# Recognition of a Bacillus group-specific protein by an antibody Fv

The target was a group-specific protein from Bacillus, with the sequence: MKGEVINMPPKPPKPKGPQTLSTGILRRHSNVVFITVDVMNVDPNNVHSVAVQMFDWSSNLPVVIPLLTPSIQFVSPNQAVFFFSDSLPLNLRVYEVRIVHPGDEDVVINVSGISGNPIFDPKEVDTVLQHDLVKLKLE

The starting antibody Fv had the sequence: VH: QVQLVQSGAEVKKPGASVKVSCKAFGYTFTTYYIHWVRQAPGQGLEWVGWIHTYSGNTNYAQKFQGRVTMTRDTSISTAYMELSRLRSDDTAVYYCARQGPISGVTLYFAYWGQGTMVTVSS VL: DIQMTQSPSSVSASVGDRVTIACRASQSFDNELNWYQQRPGKAPQLLIYAASTLQSGVPSRFSGSGSGTDFTLTINSLQPEDFATYYCQQTAETPFTFGGGTKLEIK

In silico complex, binder last:
Amino acid sequence: MKGEVINMPPKPPKPKGPQTLSTGILRRHSNVVFITVDVMNVDPNNVHSVAVQMFDWSSNLPVVIPLLTPSIQFVSPNQAVFFFSDSLPLNLRVYEVRIVHPGDEDVVINVSGISGNPIFDPKEVDTVLQHDLVKLKLE
Amino acid sequence: QVQLVQSGAEVKKPGASVKVSCKAFGYTFTTYYIHWVRQAPGQGLEWVGWIHTYSGNTNYAQKFQGRVTMTRDTSISTAYMELSRLRSDDTAVYYCARQGPISGVTLYFAYWGQGTMVTVSS
Amino acid sequence: DIQMTQSPSSVSASVGDRVTIACRASQSFDNELNWYQQRPGKAPQLLIYAASTLQSGVPSRFSGSGSGTDFTLTINSLQPEDFATYYCQQTAETPFTFGGGTKLEIK
């Protein structure tokens, strides 16, 4: 027996709990037909959950934009999941995406507005990278 | 009203397969996962897996990997669970379940099918 | 995998009693723990989610508490309809495991 206890480094602090993040109101590029939220999980061990809601603010009040995908999704280790809005109506001019982020730095979430068939091209003015999302204090 | 309606009871011999259906009513089928949970007679609840109803992607508990296949048909709002190479300890009630309305990121099963009894006997 | 250990496996109690059911996780997680009630021959029904949040329509005599590895369900002033089996469930990671159940019987 070597007689020595191996010192283990302290485990890192647990990540923050879920946080509500928002794009704020974005003005729709005329070619955007779908809003997407792309979620990447590089946590090698844990499944994380992510929730997304999308709102049409064109009437000055928030109206829910329907999704084609589940509004809560589970992202497995080293995988991605994607949220898609339904095809946006022609009269939708401004919108917001709200995301409940799990708080783990290994989960990265970006928002894109994309054009329709056949190109499905992302539009830079409708793209919000995670570090530009703002935290909301919802009571 | 959200409702999950399952197919009727099945009696199978060891080595056969069974396919249970779960038809969804009262909501847009592709907007929520469908989970499957089983319960052997007199025993507790056991999660079998989920299906992502939009993409068709699945996640199975390791115990069932290789024997279970979950599918869905979005045109009729129906999920399926097929279990193959049945053995007597697969005798159980099989439930489908859906999560409740969004409340942050919390998963909980607010809606359950009525259950489908699968009996495996020689 | 996270194992959920539920205790006791059964309890006898009288109408009006206070009952506490414990659920212990093999690994720590935040508050992703749910409680279900199951009557014989019926599907489970959700009572509590996120450790302490009461589902709509559930009587206030039910309460949940805990975090990390130790969780409890408390039923104050038992009613005749409360005699059933109770299950905890973690949803912090797949597979979403249930406790073994606690059968609550009339004394």

Antibody residues carry the prefix H: (heavy chain) or L: (light chain), target residues carry none, and numbering is sequential along each chain. Every structure and binding outcome described here was computed rather than measured.

The site centred on the target's Leu68 to Phe74, a loop running into a strand. Phe74 was surrounded by H:Tyr33, H:Trp50, H:Leu107 and L:Phe96, while H:Ile102 and H:Val105 covered a neighbouring patch around Ala51. Each mutant was made from, and compared with, the best design so far, called the parent.

## The margins of the site

H:G104L lowered predicted binding relative to the parent. H:Gly104, in CDR-H3, had only grazed Ala51, Ile72 and Val100, and the leucine mutant could not be placed reliably on the target. The loop may have needed glycine's small size or backbone freedom.

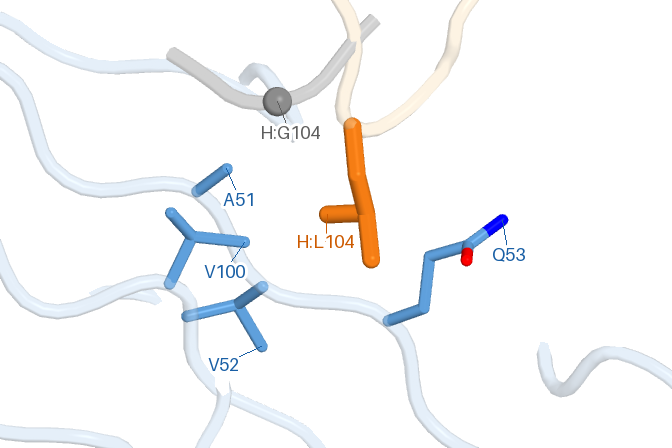
H:G104L beside target Ala51, Val52, Gln53 and Val100, with the old residue in gray, the new side chain in orange and target residues in blue. The close-ups each come from a single predicted structure, whose polar contacts are dashed; the text follows the consensus of the predictions, so the two can differ.

The L:T94M mutant was predicted to be a far tighter binder than the parent. In CDR-L3, threonine had made only a glancing contact with Val47, whereas methionine lay against Phe74. Its longer, flexible, nonpolar side chain probably helped bury the aromatic ring. This mutant became the parent.

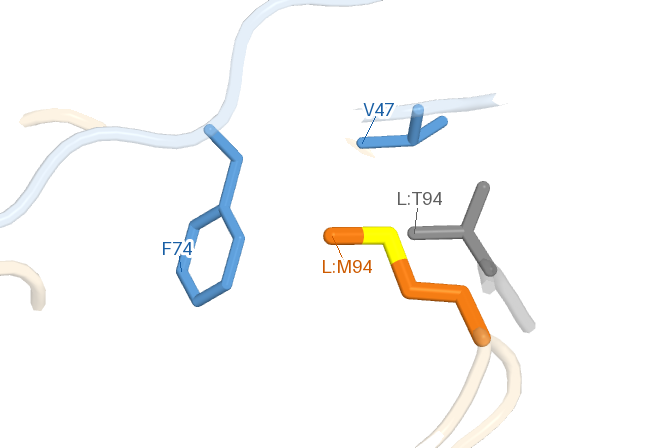
L:T94M with target Val47 and Phe74.

## The loop and strand from Leu68 to Phe74

After H:Y32V, the modelled antibody held the target more loosely than the parent did. Both residues at this CDR-H1 position merely brushed Pro70, but the pose shifted. H:His35 met Phe74, and the backbones of H:Ile102 and H:Gly104 formed hydrogen bonds to Ser71. Meanwhile, Leu68 lost its hydrogen bond with H:Thr30 and its packing with H:Tyr54, and H:His52 no longer packed against Gln73. H:Tyr32, which was kept, may have helped position the surrounding loops.

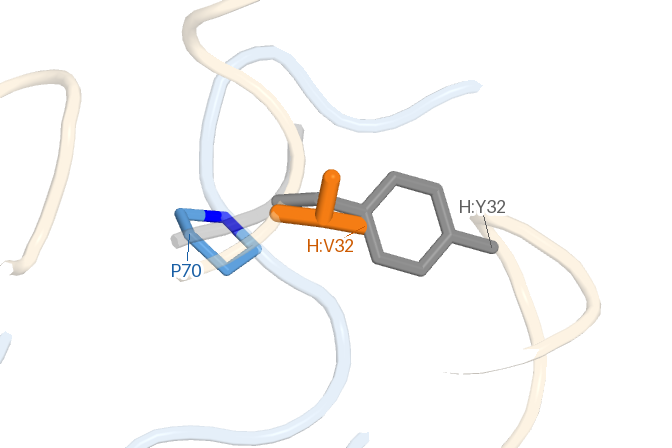
H:Y32V with target Pro70.

With H:T30V, computed binding fell far below the parent's. H:Thr30, also in CDR-H1, had formed a hydrogen bond to the backbone of Leu68. Valine has a similar shape but lacks the hydroxyl, suggesting that polarity mattered here. The mutant gave no dependable pose in which to check that explanation.

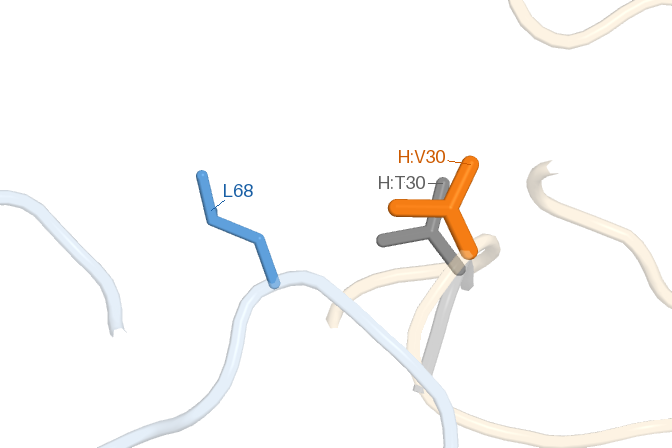
H:T30V with target Leu68.

The H:H52Q mutant was predicted to be a far looser binder than the parent. In CDR-H2, histidine had rested against Pro70 and Gln73 and formed a hydrogen bond to the latter. With glutamine, the arrangement of the complex was uncertain. Glutamine can also form hydrogen bonds, but its longer, more flexible side chain may have placed the polar group poorly.

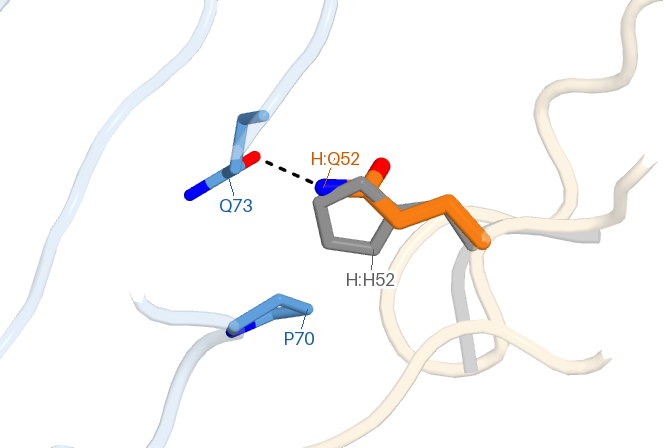
H:H52Q with target Pro70 and Gln73.

After H:Q99L, the antibody was expected to grip the target more tightly than the parent did. Glutamine at this CDR-H3 position had contacted Ile72, and leucine reached both Ile72 and Phe74, a hydrophobic pair that probably suited a nonpolar partner. Elsewhere, H:Thr31 gained a backbone-to-backbone hydrogen bond with Ser71, H:His35 met Phe74, and H:Leu107 met Ile72, although H:Val105 lost its packing against Ser49 and Val50. The mutation was carried forward alongside L:T94M.

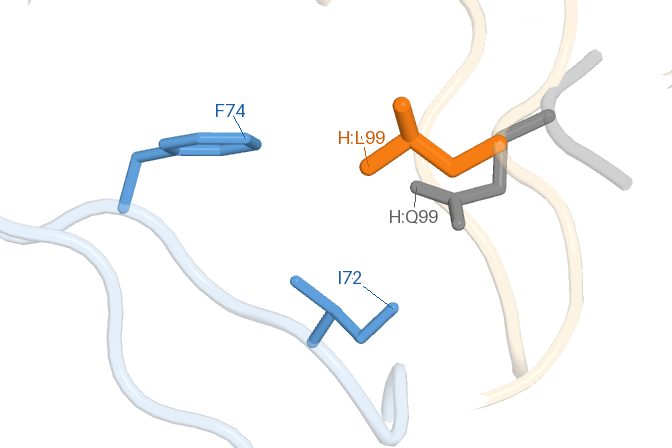
H:Q99L with target Ile72 and Phe74.

H:H52N raised predicted binding above that of the new parent. Asparagine kept the hydrogen bond to Gln73 while giving up histidine's packing against Pro70 and Gln73. H:Tyr54 gained contact with Pro70, and the bond between H:Thr30 and Leu68 disappeared, so that bond was apparently dispensable in this setting. The contrast with glutamine, although drawn across different parents, suggested that a compact polar side chain fitted best. This mutant became the parent.

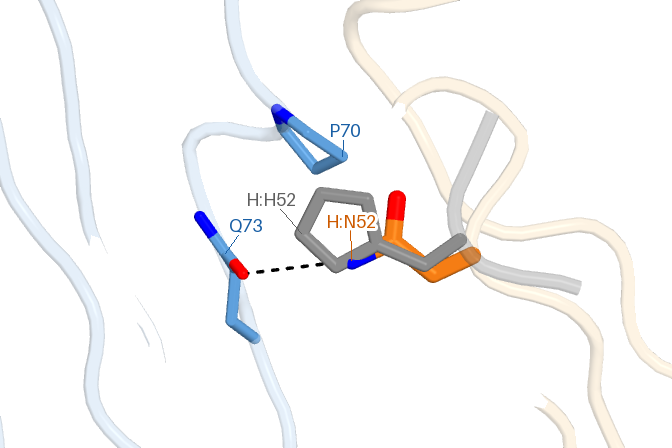
H:H52N with target Pro70 and Gln73.

## The strand surface and its flanks

The H:L107Y mutant was computed to be about as tight a binder as the parent. Leucine, in CDR-H3, had touched Ile72 and Phe74. Tyrosine kept Ile72 but exchanged Phe74 for Ser49 and Ala51. The gains and losses seemed to balance, and leucine stayed.

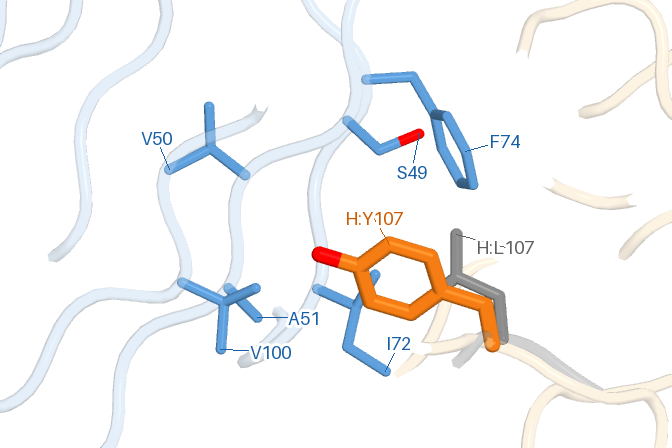
H:L107Y with target Ser49, Val50, Ala51, Ile72, Phe74 and Val100.

After H:Y54A, the predicted hold on the target was looser than the parent's. This CDR-H2 tyrosine had spread across Leu68, Thr69, Pro70 and Phe84, whereas alanine reached only Pro70. A methyl group presumably could not replace the broad surface of the ring.

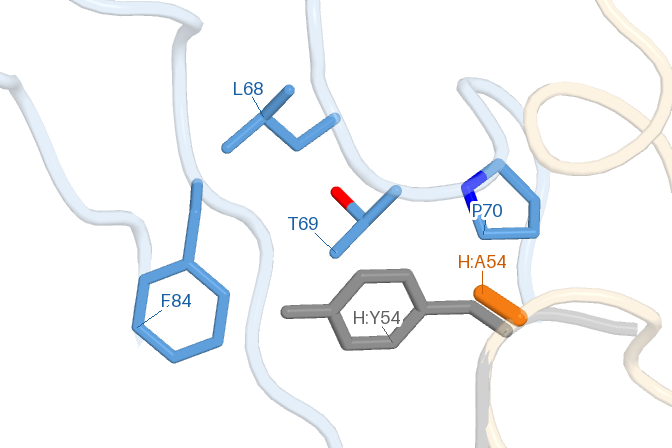
H:Y54A with target Leu68, Thr69, Pro70 and Phe84.

L:E32D left modelled binding about level with the parent's. Both acidic residues at this CDR-L1 position made only marginal contact with Pro18, so shortening the side chain probably had little to disturb. Glutamate was retained.

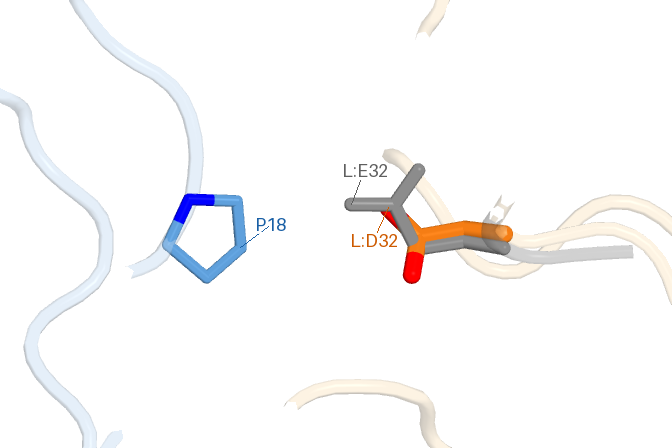
L:E32D with target Pro18.

## Around Ile72, Gln73 and Phe74

The H:Y33W mutant was predicted to be a much weaker binder than the parent. H:Tyr33, in CDR-H1, had lain against Pro70, Gln73 and Phe74 and formed a hydrogen bond to the Phe74 backbone. No trustworthy pose emerged with tryptophan. Its larger ring system may have been hard to accommodate, and it lacked the tyrosine hydroxyl.

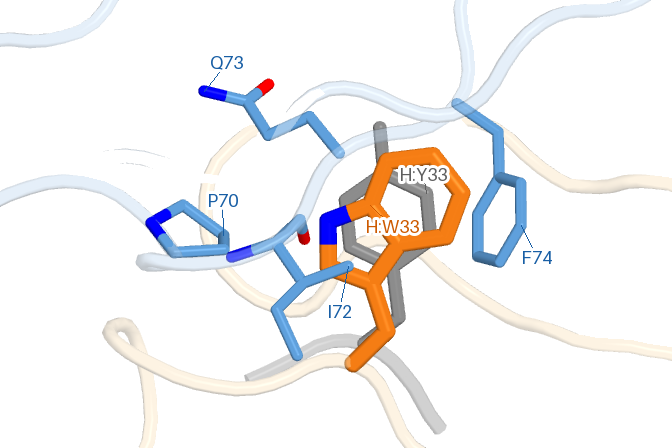
H:Y33W with target Pro70, Ile72, Gln73 and Phe74.

After H:L107F, the antibody was expected to hold on about as tightly as the parent did. Like tyrosine before it, phenylalanine kept Ile72, lost Phe74 and reached Ser49 and Ala51. Nearby, H:Ile102 gained contact with Ser71. The position seemed to tolerate a ring with or without a hydroxyl, and leucine again stayed.

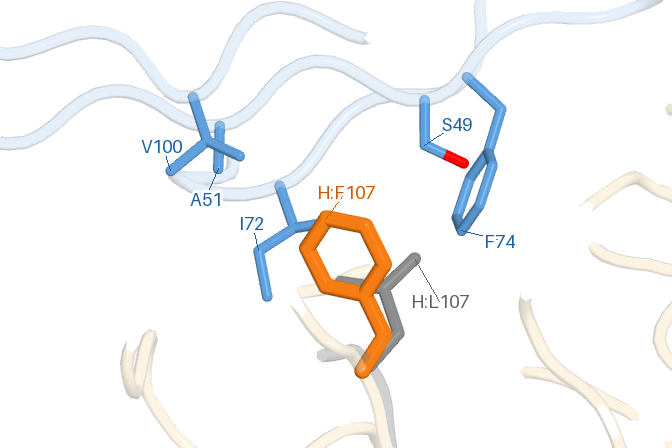
H:L107F with target Ser49, Ala51, Ile72, Phe74 and Val100.

With H:I102V, computed binding remained close to the parent's. Isoleucine, in CDR-H3, had contacted Ala51, Val52, Gln53 and Ile72, and valine preserved all but Val52. The extra carbon apparently contributed little, and the parent was unchanged.

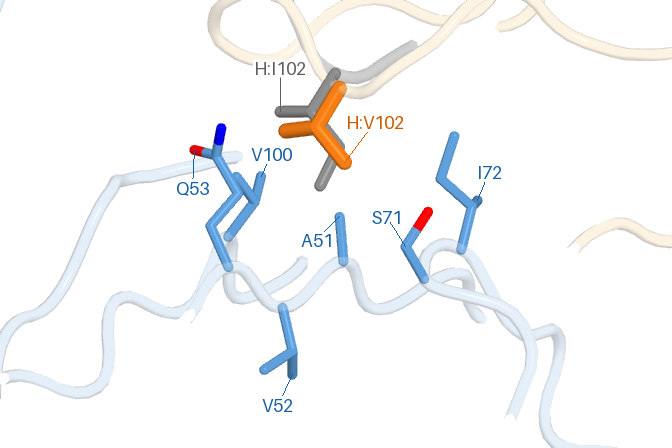
H:I102V with target Ala51, Val52, Gln53, Ser71, Ile72 and Val100.

The H:Y33F mutant was predicted to be a looser binder than the parent. Phenylalanine preserved the packing against Pro70, Gln73 and Phe74, and H:Ile102 gained contact with Ser71, but the hydrogen bond to the Phe74 backbone was lost. Because the two side chains differ only by a hydroxyl, that bond was the likely source of tyrosine's advantage.

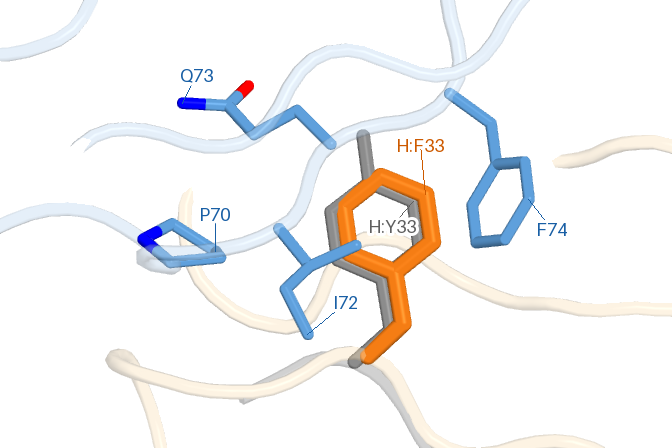
H:Y33F with target Pro70, Ile72, Gln73 and Phe74.

## The whole interface

The best design overall carried L:T94M + H:Q99L + H:H52N. Its interface was modelled with confidence, and it was predicted to bind far more tightly than the starting antibody.

Its sequence was: VH: QVQLVQSGAEVKKPGASVKVSCKAFGYTFTTYYIHWVRQAPGQGLEWVGWINTYSGNTNYAQKFQGRVTMTRDTSISTAYMELSRLRSDDTAVYYCARLGPISGVTLYFAYWGQGTMVTVSS VL: DIQMTQSPSSVSASVGDRVTIACRASQSFDNELNWYQQRPGKAPQLLIYAASTLQSGVPSRFSGSGSGTDFTLTINSLQPEDFATYYCQQTAEMPFTFGGGTKLEIK

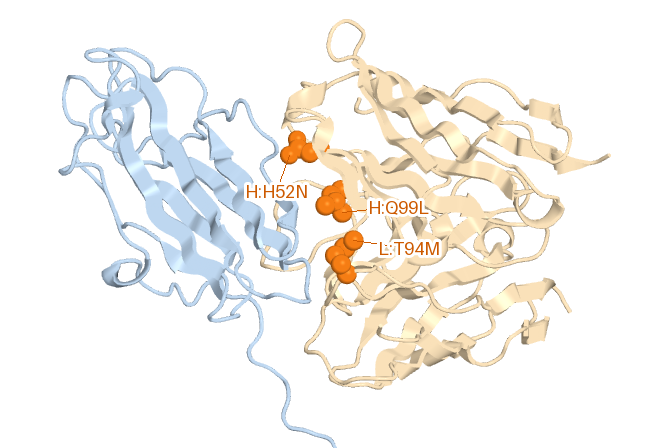
The whole final complex, with the target in pale blue, the antibody in pale orange and the side chains of L:Met94, H:Leu99 and H:Asn52 as orange spheres.

The predictions favoured a largely hydrophobic enclosure around the target's Ile72 and Phe74. H:Tyr33, H:His35, H:Trp50, L:Met94 and L:Phe96 surrounded Phe74, with L:Met94 also reaching Val47, while H:Leu99 and H:Leu107 spanned both Ile72 and Phe74. Nonpolar side chains did better than the polar ones they replaced at L:94 and H:99. On the flanks, a broad ring was preferred to alanine at H:54, over Leu68 to Pro70 and Phe84, and H:Val105 covered Pro18 and Val100. There was latitude for leucine, phenylalanine or tyrosine at H:107, isoleucine or valine at H:102, and either acidic residue at L:32.

The predictions also favoured two well-placed polar groups: the hydroxyl of H:Tyr33 for the Phe74 backbone and the short amide of H:Asn52 for Gln73. They argued against tryptophan or phenylalanine at H:33, glutamine at H:52 and valine at H:30. They likewise argued against enlarging H:Gly104 to leucine or shrinking H:Tyr32 to valine, even though both original residues had scarcely met the target.